# Review of a minibinder against a plasmid stabilization protein

The starting design was a 70-residue minibinder that laid two helices against a largely helical face of its target, a plasmid stabilization system protein from the Microgenomates group. All structures were modelled, and whether a swap strengthened, weakened or maintained binding was decided by computation rather than measurement.

Target sequence: MIKKFYYSSQFEKNFSKLEKNLRTEAIEELNSFAENPEQTHYRIHPLRKKFSGWFSMTISPDLLIIFKFTKADHSAVLVHNIGTHEIYLN

Starting design: NEEIDELLSMLVVGYFSFARIMSIVKRILRENGLEEEAEEANRIKKEITQVFGDMIDKAVELREEAEAEQ

Folding the sequences together gives this model.
């Protein structure tokens, strides 16, 4: 169970620009991840290169979240960004 | 407009926090055999998250209007 979430300004800005249904999907997925990270494992992938140490979480085919754990026991998460695969290029 | 940006940040954080609080409440009620109470908690979650979504939509509209006038 994730105990604490931190949200970057970049995430907050991009999240607020999403259509309502995508905002709802993102909330549901982050809630499921918080309650049982193992159950959402299939949507989560470690990233490489400039995002080494970060993870992606697939929300829908064209929507993903980039995040990292901020504690060794994985109890806290920094949510860095949300958007299409273009967010990897930044 | 910095005030609208601050409002949006607070609404987004509140949206995630409320949804999670209500999911935890529902789970605890179900674990204690209080199914009708858990179903009411789920209904309340839906109502409150709808209100947050509407406020986020309105704040985004205000921000877009302010940016278009600049």
């Amino acid at each position: 169970m994730i105990k604490k979430f931190y949200y970057s300004s970049q995430f907050e800005k991009n999240f607020s620009k999403l259509e309502k249904n995508l905002r709802t999907e993102a909330i549901e997925e982050l809630n499921s991840f918080a309650e049982n990270p193992e159950q959402t494992h299939y949507r989560i992938h470690p990233l490489r290169k400039k995002f080494s140490g970060w993870f992606s979480m697939t929300i829908s085919p064209d929507l993903l979240i980039i995040f990292k754990f901020t504690k060794a026991d994985h109890s806290a998460v920094l949510v860095h960004n949300i958007g299409t695969h273009e967010i990897y290029l930044n | 407009n910095e005030e609208i940006d601050e409002l949006l940040s607070m609404l987004v954080v509140g949206y995630f926090s409320f949804a999670r609080i209500m999911s935890i409440v529902k789970r605890i009620l179900r674990e204690n055999g209080l199914e009708e109470e858990a179903e009411e908690a789920n209904r309340i979650k839906k109502e409150i998250t709808q209100v947050f979504g509407d406020m986020i939509d309105k704040a985004v509209e205000l921000r877009e209007e302010a940016e278009a006038e600049q």

On binder helix 1, V12, Y15 and F16 covered a hydrophobic patch formed by target Y7, F11, F15, I27 and L30. Polar contacts flanked them: binder S9 hydrogen-bonded to target E12, binder R20 bonded to the backbone of target I2, and binder R27 formed a salt bridge with target E35. On helix 2, I56 rested against target R23, D57 paired with target K20 and R23, and V60 met target S16.

## The edges of the interface

Trial 1 made the swaps L8->E + R63->F. Binder L8 had grazed target S16, and binder R63 had grazed target K13 and S16. As a result of the pair, predicted affinity fell, and the starting design remained the working design. The variant could not be placed reliably on the target, so contacts offered no explanation, and neither swap could be blamed alone.

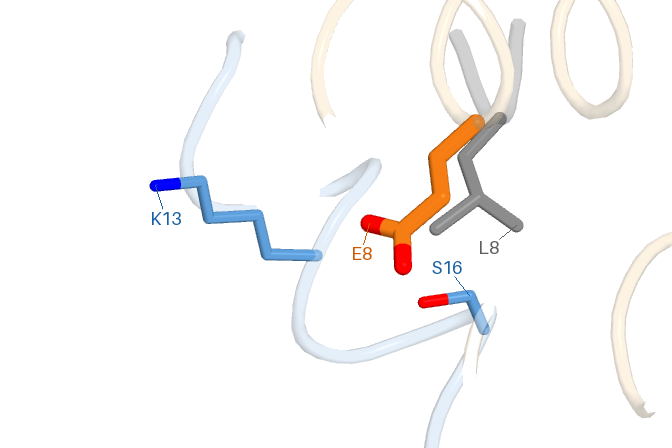
The L8->E swap near target K13 and S16, with the old side chain in gray, the new one in orange and target residues in blue. In every panel, a dashed line is a polar contact in that particular model; only those that persist from model to model count as bonds in the text.

Trial 2, R20->K, replaced the arginine that bonded to the backbone of target I2 and lay against target A34. Placed in the working design, it shifted predicted binding unfavorably and was dropped. No dependable bound arrangement emerged. Since lysine keeps the charge, arginine's reach or its branched set of hydrogen-bond donors may have mattered.

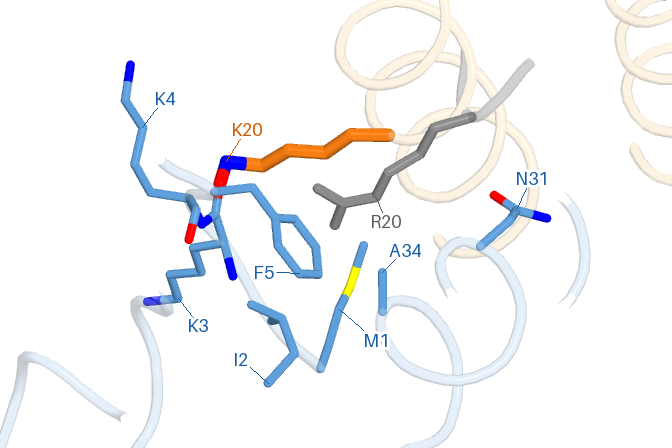
The R20->K swap, with target M1 through F5, N31 and A34.

## The helix 1 face and its surroundings

Trial 3, Y15->F, removed the hydroxyl from a ring that sat against target F15 and I27. Applied to the working design, it was computed to be about binding-neutral and was not kept. The new ring touched the same residues, while the backbone of binder G53 gained a hydrogen bond to target R23. The hydroxyl apparently contributed little.

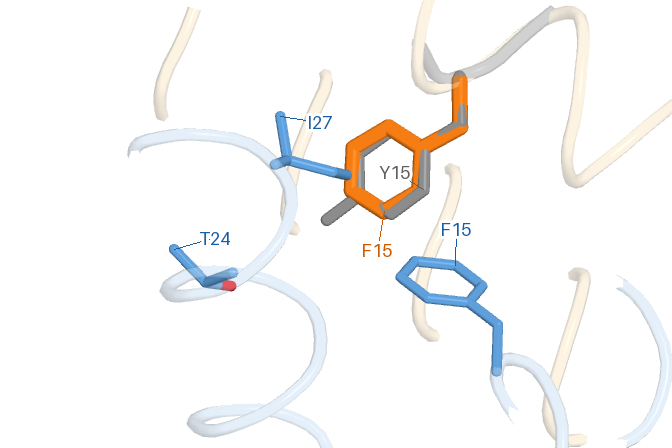
The Y15->F swap beside target F15, T24 and I27.

Trial 4, A19->Y, changed an alanine that only just reached target I27 and N31. The prediction was a far better binder, and it became the working design. The tyrosine packed against both residues, although binder R20 lost its bond to target I2. The larger side chain probably filled space that alanine had left open along the target helix.

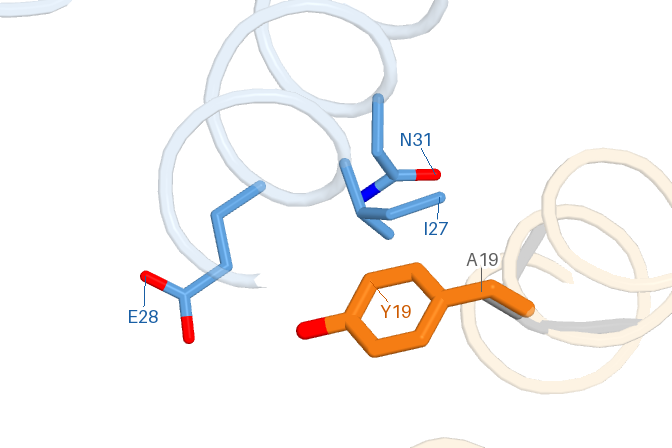
The A19->Y swap beside target I27, E28 and N31.

Trial 5, Y15->W, enlarged the ring lying on target F15 and I27. Some predicted affinity was lost as a result, and tyrosine stayed. Tryptophan kept both contacts and added target R23, but binder F16 traded target F11 and F15 for F5, and binder V60 left target S16. The bulky indole may have pushed the binder out of its seat.

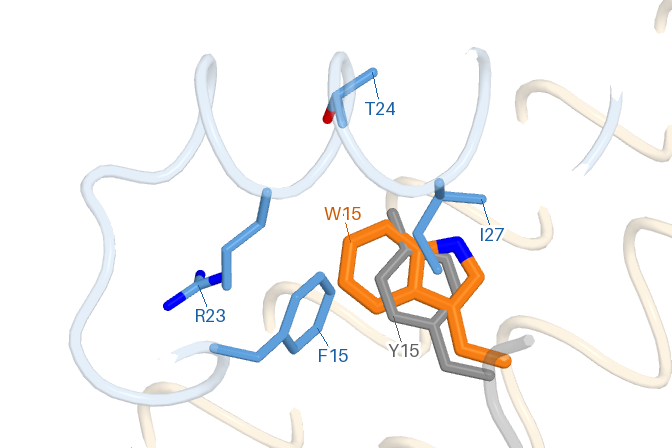
The Y15->W swap with target F15, R23, T24 and I27.

Trial 6, K45->E, reversed the charge of a helix 2 residue that brushed target N31. In the working design, it moved modelled binding in the unfavorable direction and was discarded. The glutamate had no lasting target contact, while binder R20 came to rest on target N31. These contacts did not explain the loss, though repulsion from target E28 or E35 was a possibility.

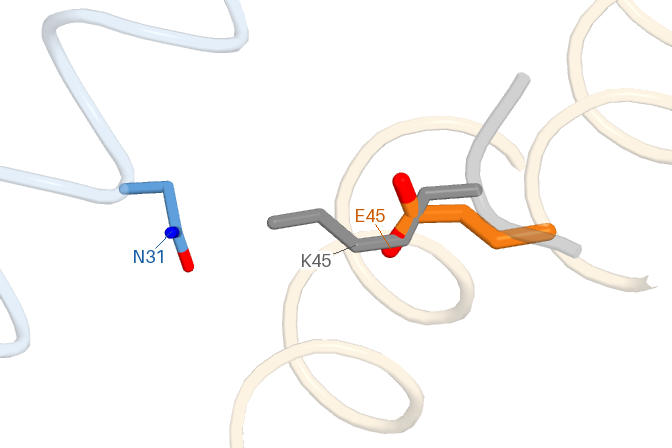
The K45->E swap near target N31.

Trial 7 repeated Y15->F with binder Y19 now present, the old ring still lying on target F15 and I27. The swap was again roughly neutral for predicted binding and was left out. Phenylalanine preserved both contacts, which reinforced the impression that the hydroxyl was dispensable.

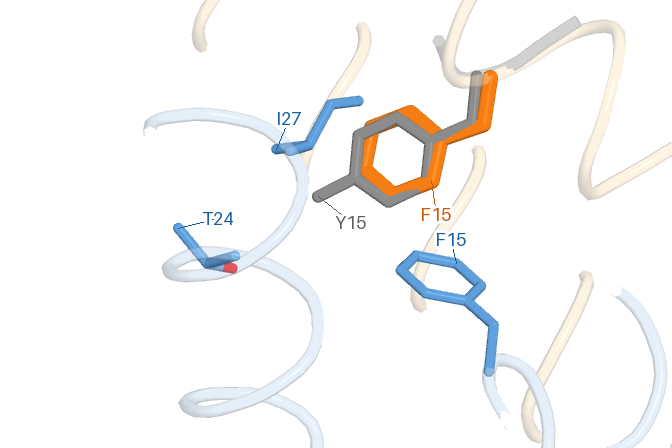
The Y15->F swap with target F15, T24 and I27.

Trial 8, Y15->Q, exchanged that same ring on target F15 and I27 for a flexible amide. The variant was judged a probably better binder in the model and was carried forward. Glutamine touched only target I27, and binder I56 lost its packing on target R23, so the contacts did not account for the gain. With phenylalanine neutral and tryptophan worse, a slimmer side chain may simply have fitted more easily.

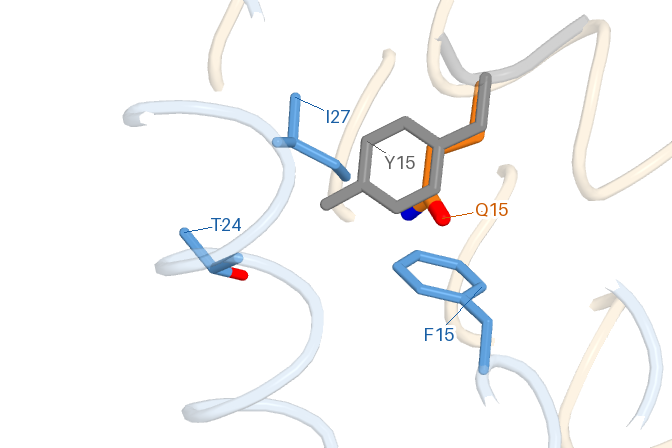
The Y15->Q swap with target F15, T24 and I27.

Trial 9, L8->I, altered a leucine in glancing contact with target S16. Predicted affinity was neither appreciably gained nor lost, and leucine stayed. Isoleucine met the serine just as lightly, suggesting that side-chain branching mattered little at this margin.

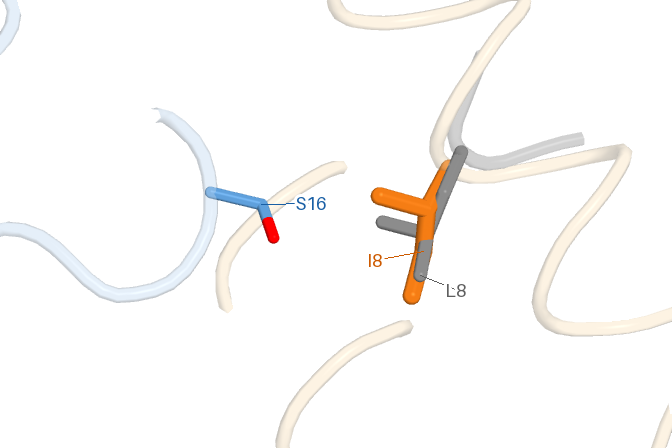
The L8->I swap near target S16.

Trial 10 combined Q15->M + Y19->V. Binder Q15 had touched target I27, while binder Y19 by then covered target I27, E28 and N31. Together the swaps shifted computed binding unfavorably, and neither was kept. Methionine reached target F15 as well as I27, and valine retained target I27 and N31 but not E28. Losing the tyrosine's broad surface was a plausible cause, but the trial did not separate the swaps.

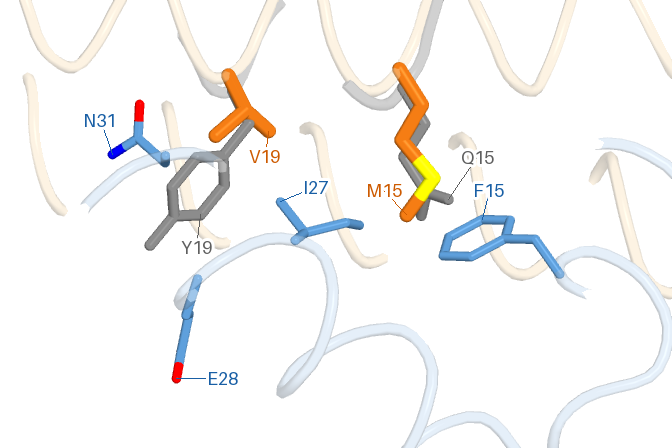
The Q15->M + Y19->V swaps with target F15, I27, E28 and N31.

## Helix 2 and the ends of the binder

Trial 11 made I4->L + G53->N. Binder I4 had no persistent target contact, and binder G53 bonded to target R23 through its backbone. Applied to the working design, the pair favored predicted binding, and both were carried forward. L4 stayed clear of the target. N53 kept the backbone bond, packed on target K20 and added hydrogen bonds to target R23 and T24, while binder I56 regained target R23. These contacts suggested a role for the asparagine, but it was never tested alone.

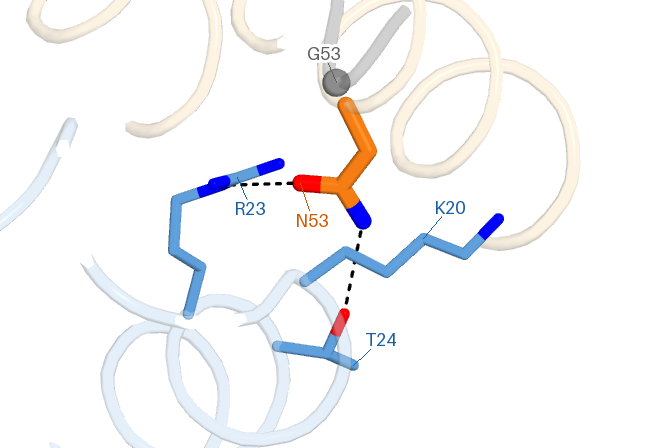
The G53->N swap with target K20, R23 and T24.

Trial 12 returned to L8->I, with the leucine still skimming target S16. The computation marked it as probably a neutral change, and it was not adopted. Isoleucine made the same faint contact, consistent with a peripheral position.

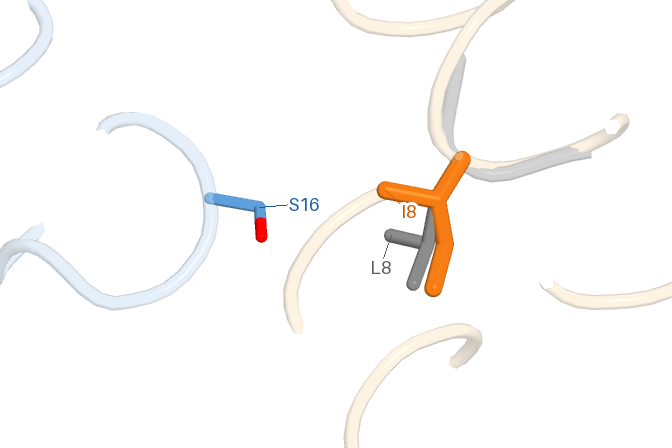
The L8->I swap beside target S16.

Trial 13, R63->W, replaced an arginine that lightly touched target K13. It brought no clear gain or loss of predicted affinity, so arginine remained. Tryptophan lay against target K17, while binder N53 lost its hydrogen bond to target T24. The two changes may have offset each other.

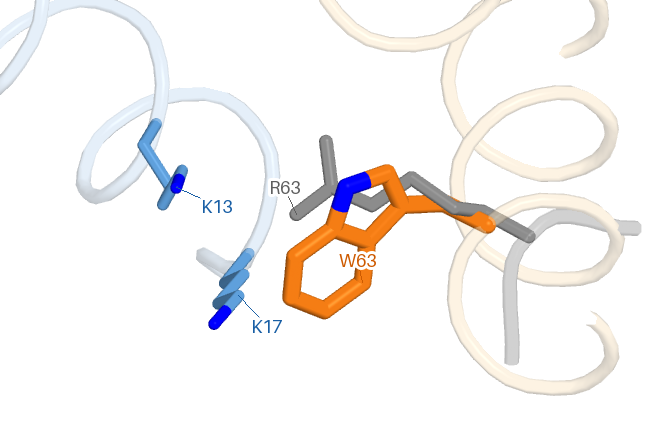
The R63->W swap with target K13 and K17.

## Along helix 1

Trial 14, R20->L, changed an arginine that now hydrogen-bonded to target N31, packed on N31 and A34, and formed a salt bridge with E35. Placed in the working design, it shifted predicted binding for the worse and was rejected. Leucine lay on target F5 instead, and binder I24 met target M1. The new packing apparently could not replace the polar network. Taken with the lysine result, this pointed to a preference for arginine itself.

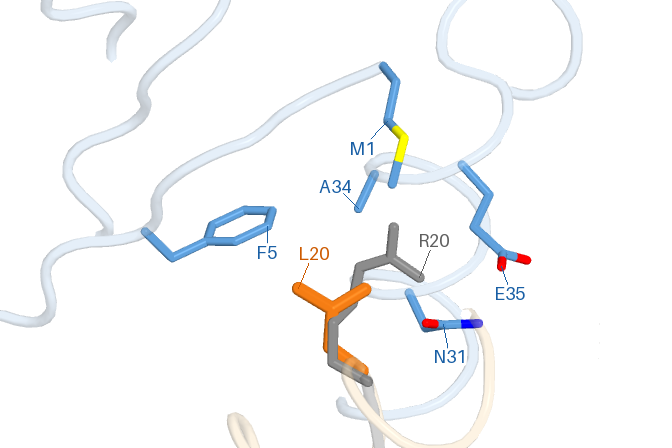
The R20->L swap with target M1, F5, N31, A34 and E35.

Trial 15, F16->L, trimmed the residue seated among target Y7, F11, F15, I27 and L30. The swap favored modelled binding and entered the working design. Leucine kept all of those contacts except L30, and binder V12 gained packing on target S16. The smaller hydrophobic side chain may have let helix 1 settle closer.

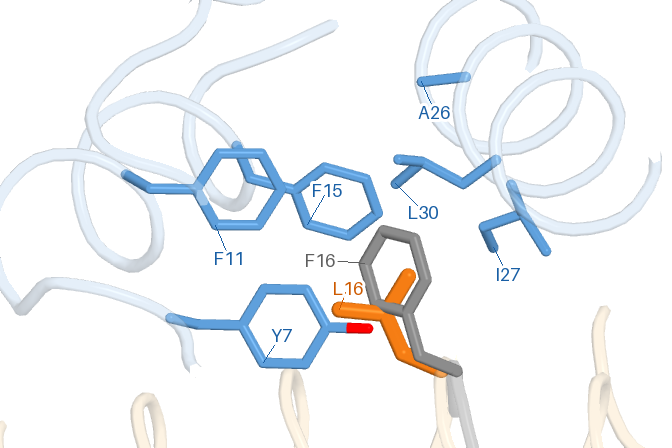
The F16->L swap among target Y7, F11, F15, A26, I27 and L30.

Trial 16, L4->I, restored the original residue at a position with no stable target contact. It was predicted to be an essentially neutral change, and leucine stayed. Isoleucine did not engage the target either, which supported G53->N as the source of the gain in trial 11.

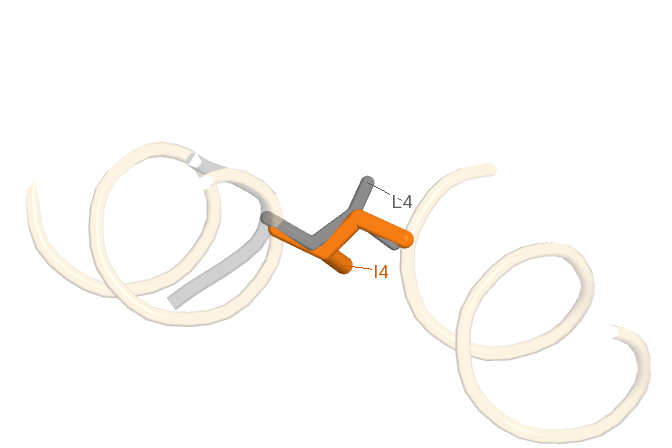
The L4->I swap, with no target residue close enough to be drawn.

## The whole interface

The best design overall came from trial 15 and carried I4->L + Y15->Q + F16->L + A19->Y + G53->N. It was predicted to bind far better than the starting design, and its interface was modelled with confidence.

Final design: NEELDELLSMLVVGQLSFYRIMSIVKRILRENGLEEEAEEANRIKKEITQVFNDMIDKAVELREEAEAEQ

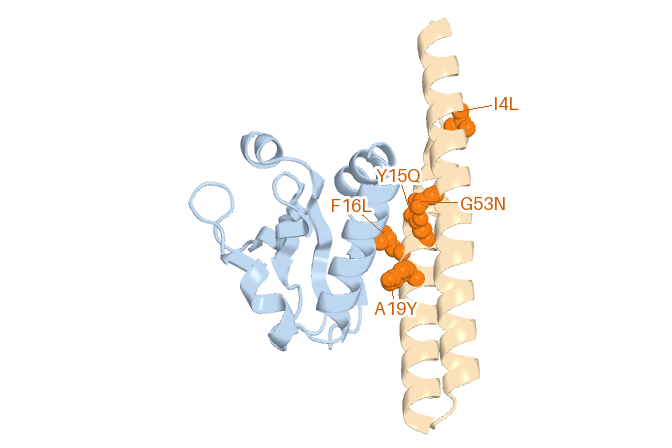
The final complex, with the target in pale blue, the binder in pale orange and side chains that differ from the start as orange spheres.

The predictions favored a binder with bulk in selected places. Tyrosine at position 19, lying across target I27, E28 and N31, gave the largest gain. Next to it, slimmer residues were preferred: leucine at 16 in the hydrophobic patch and glutamine at 15 against target I27.

Around that core they favored polar partners, with arginine at binder position 20 for target N31 and E35, and asparagine at 53 for target R23 and T24. Binder S9, V12, S23, I56, D57 and V60 also carried the final interface but were never varied. Exchanging leucine and isoleucine at 4 or 8, or placing tryptophan at 63, made little difference. The predictions argued against tryptophan at 15, lysine or leucine at 20, glutamate at 45, and the pairs L8->E + R63->F and Q15->M + Y19->V.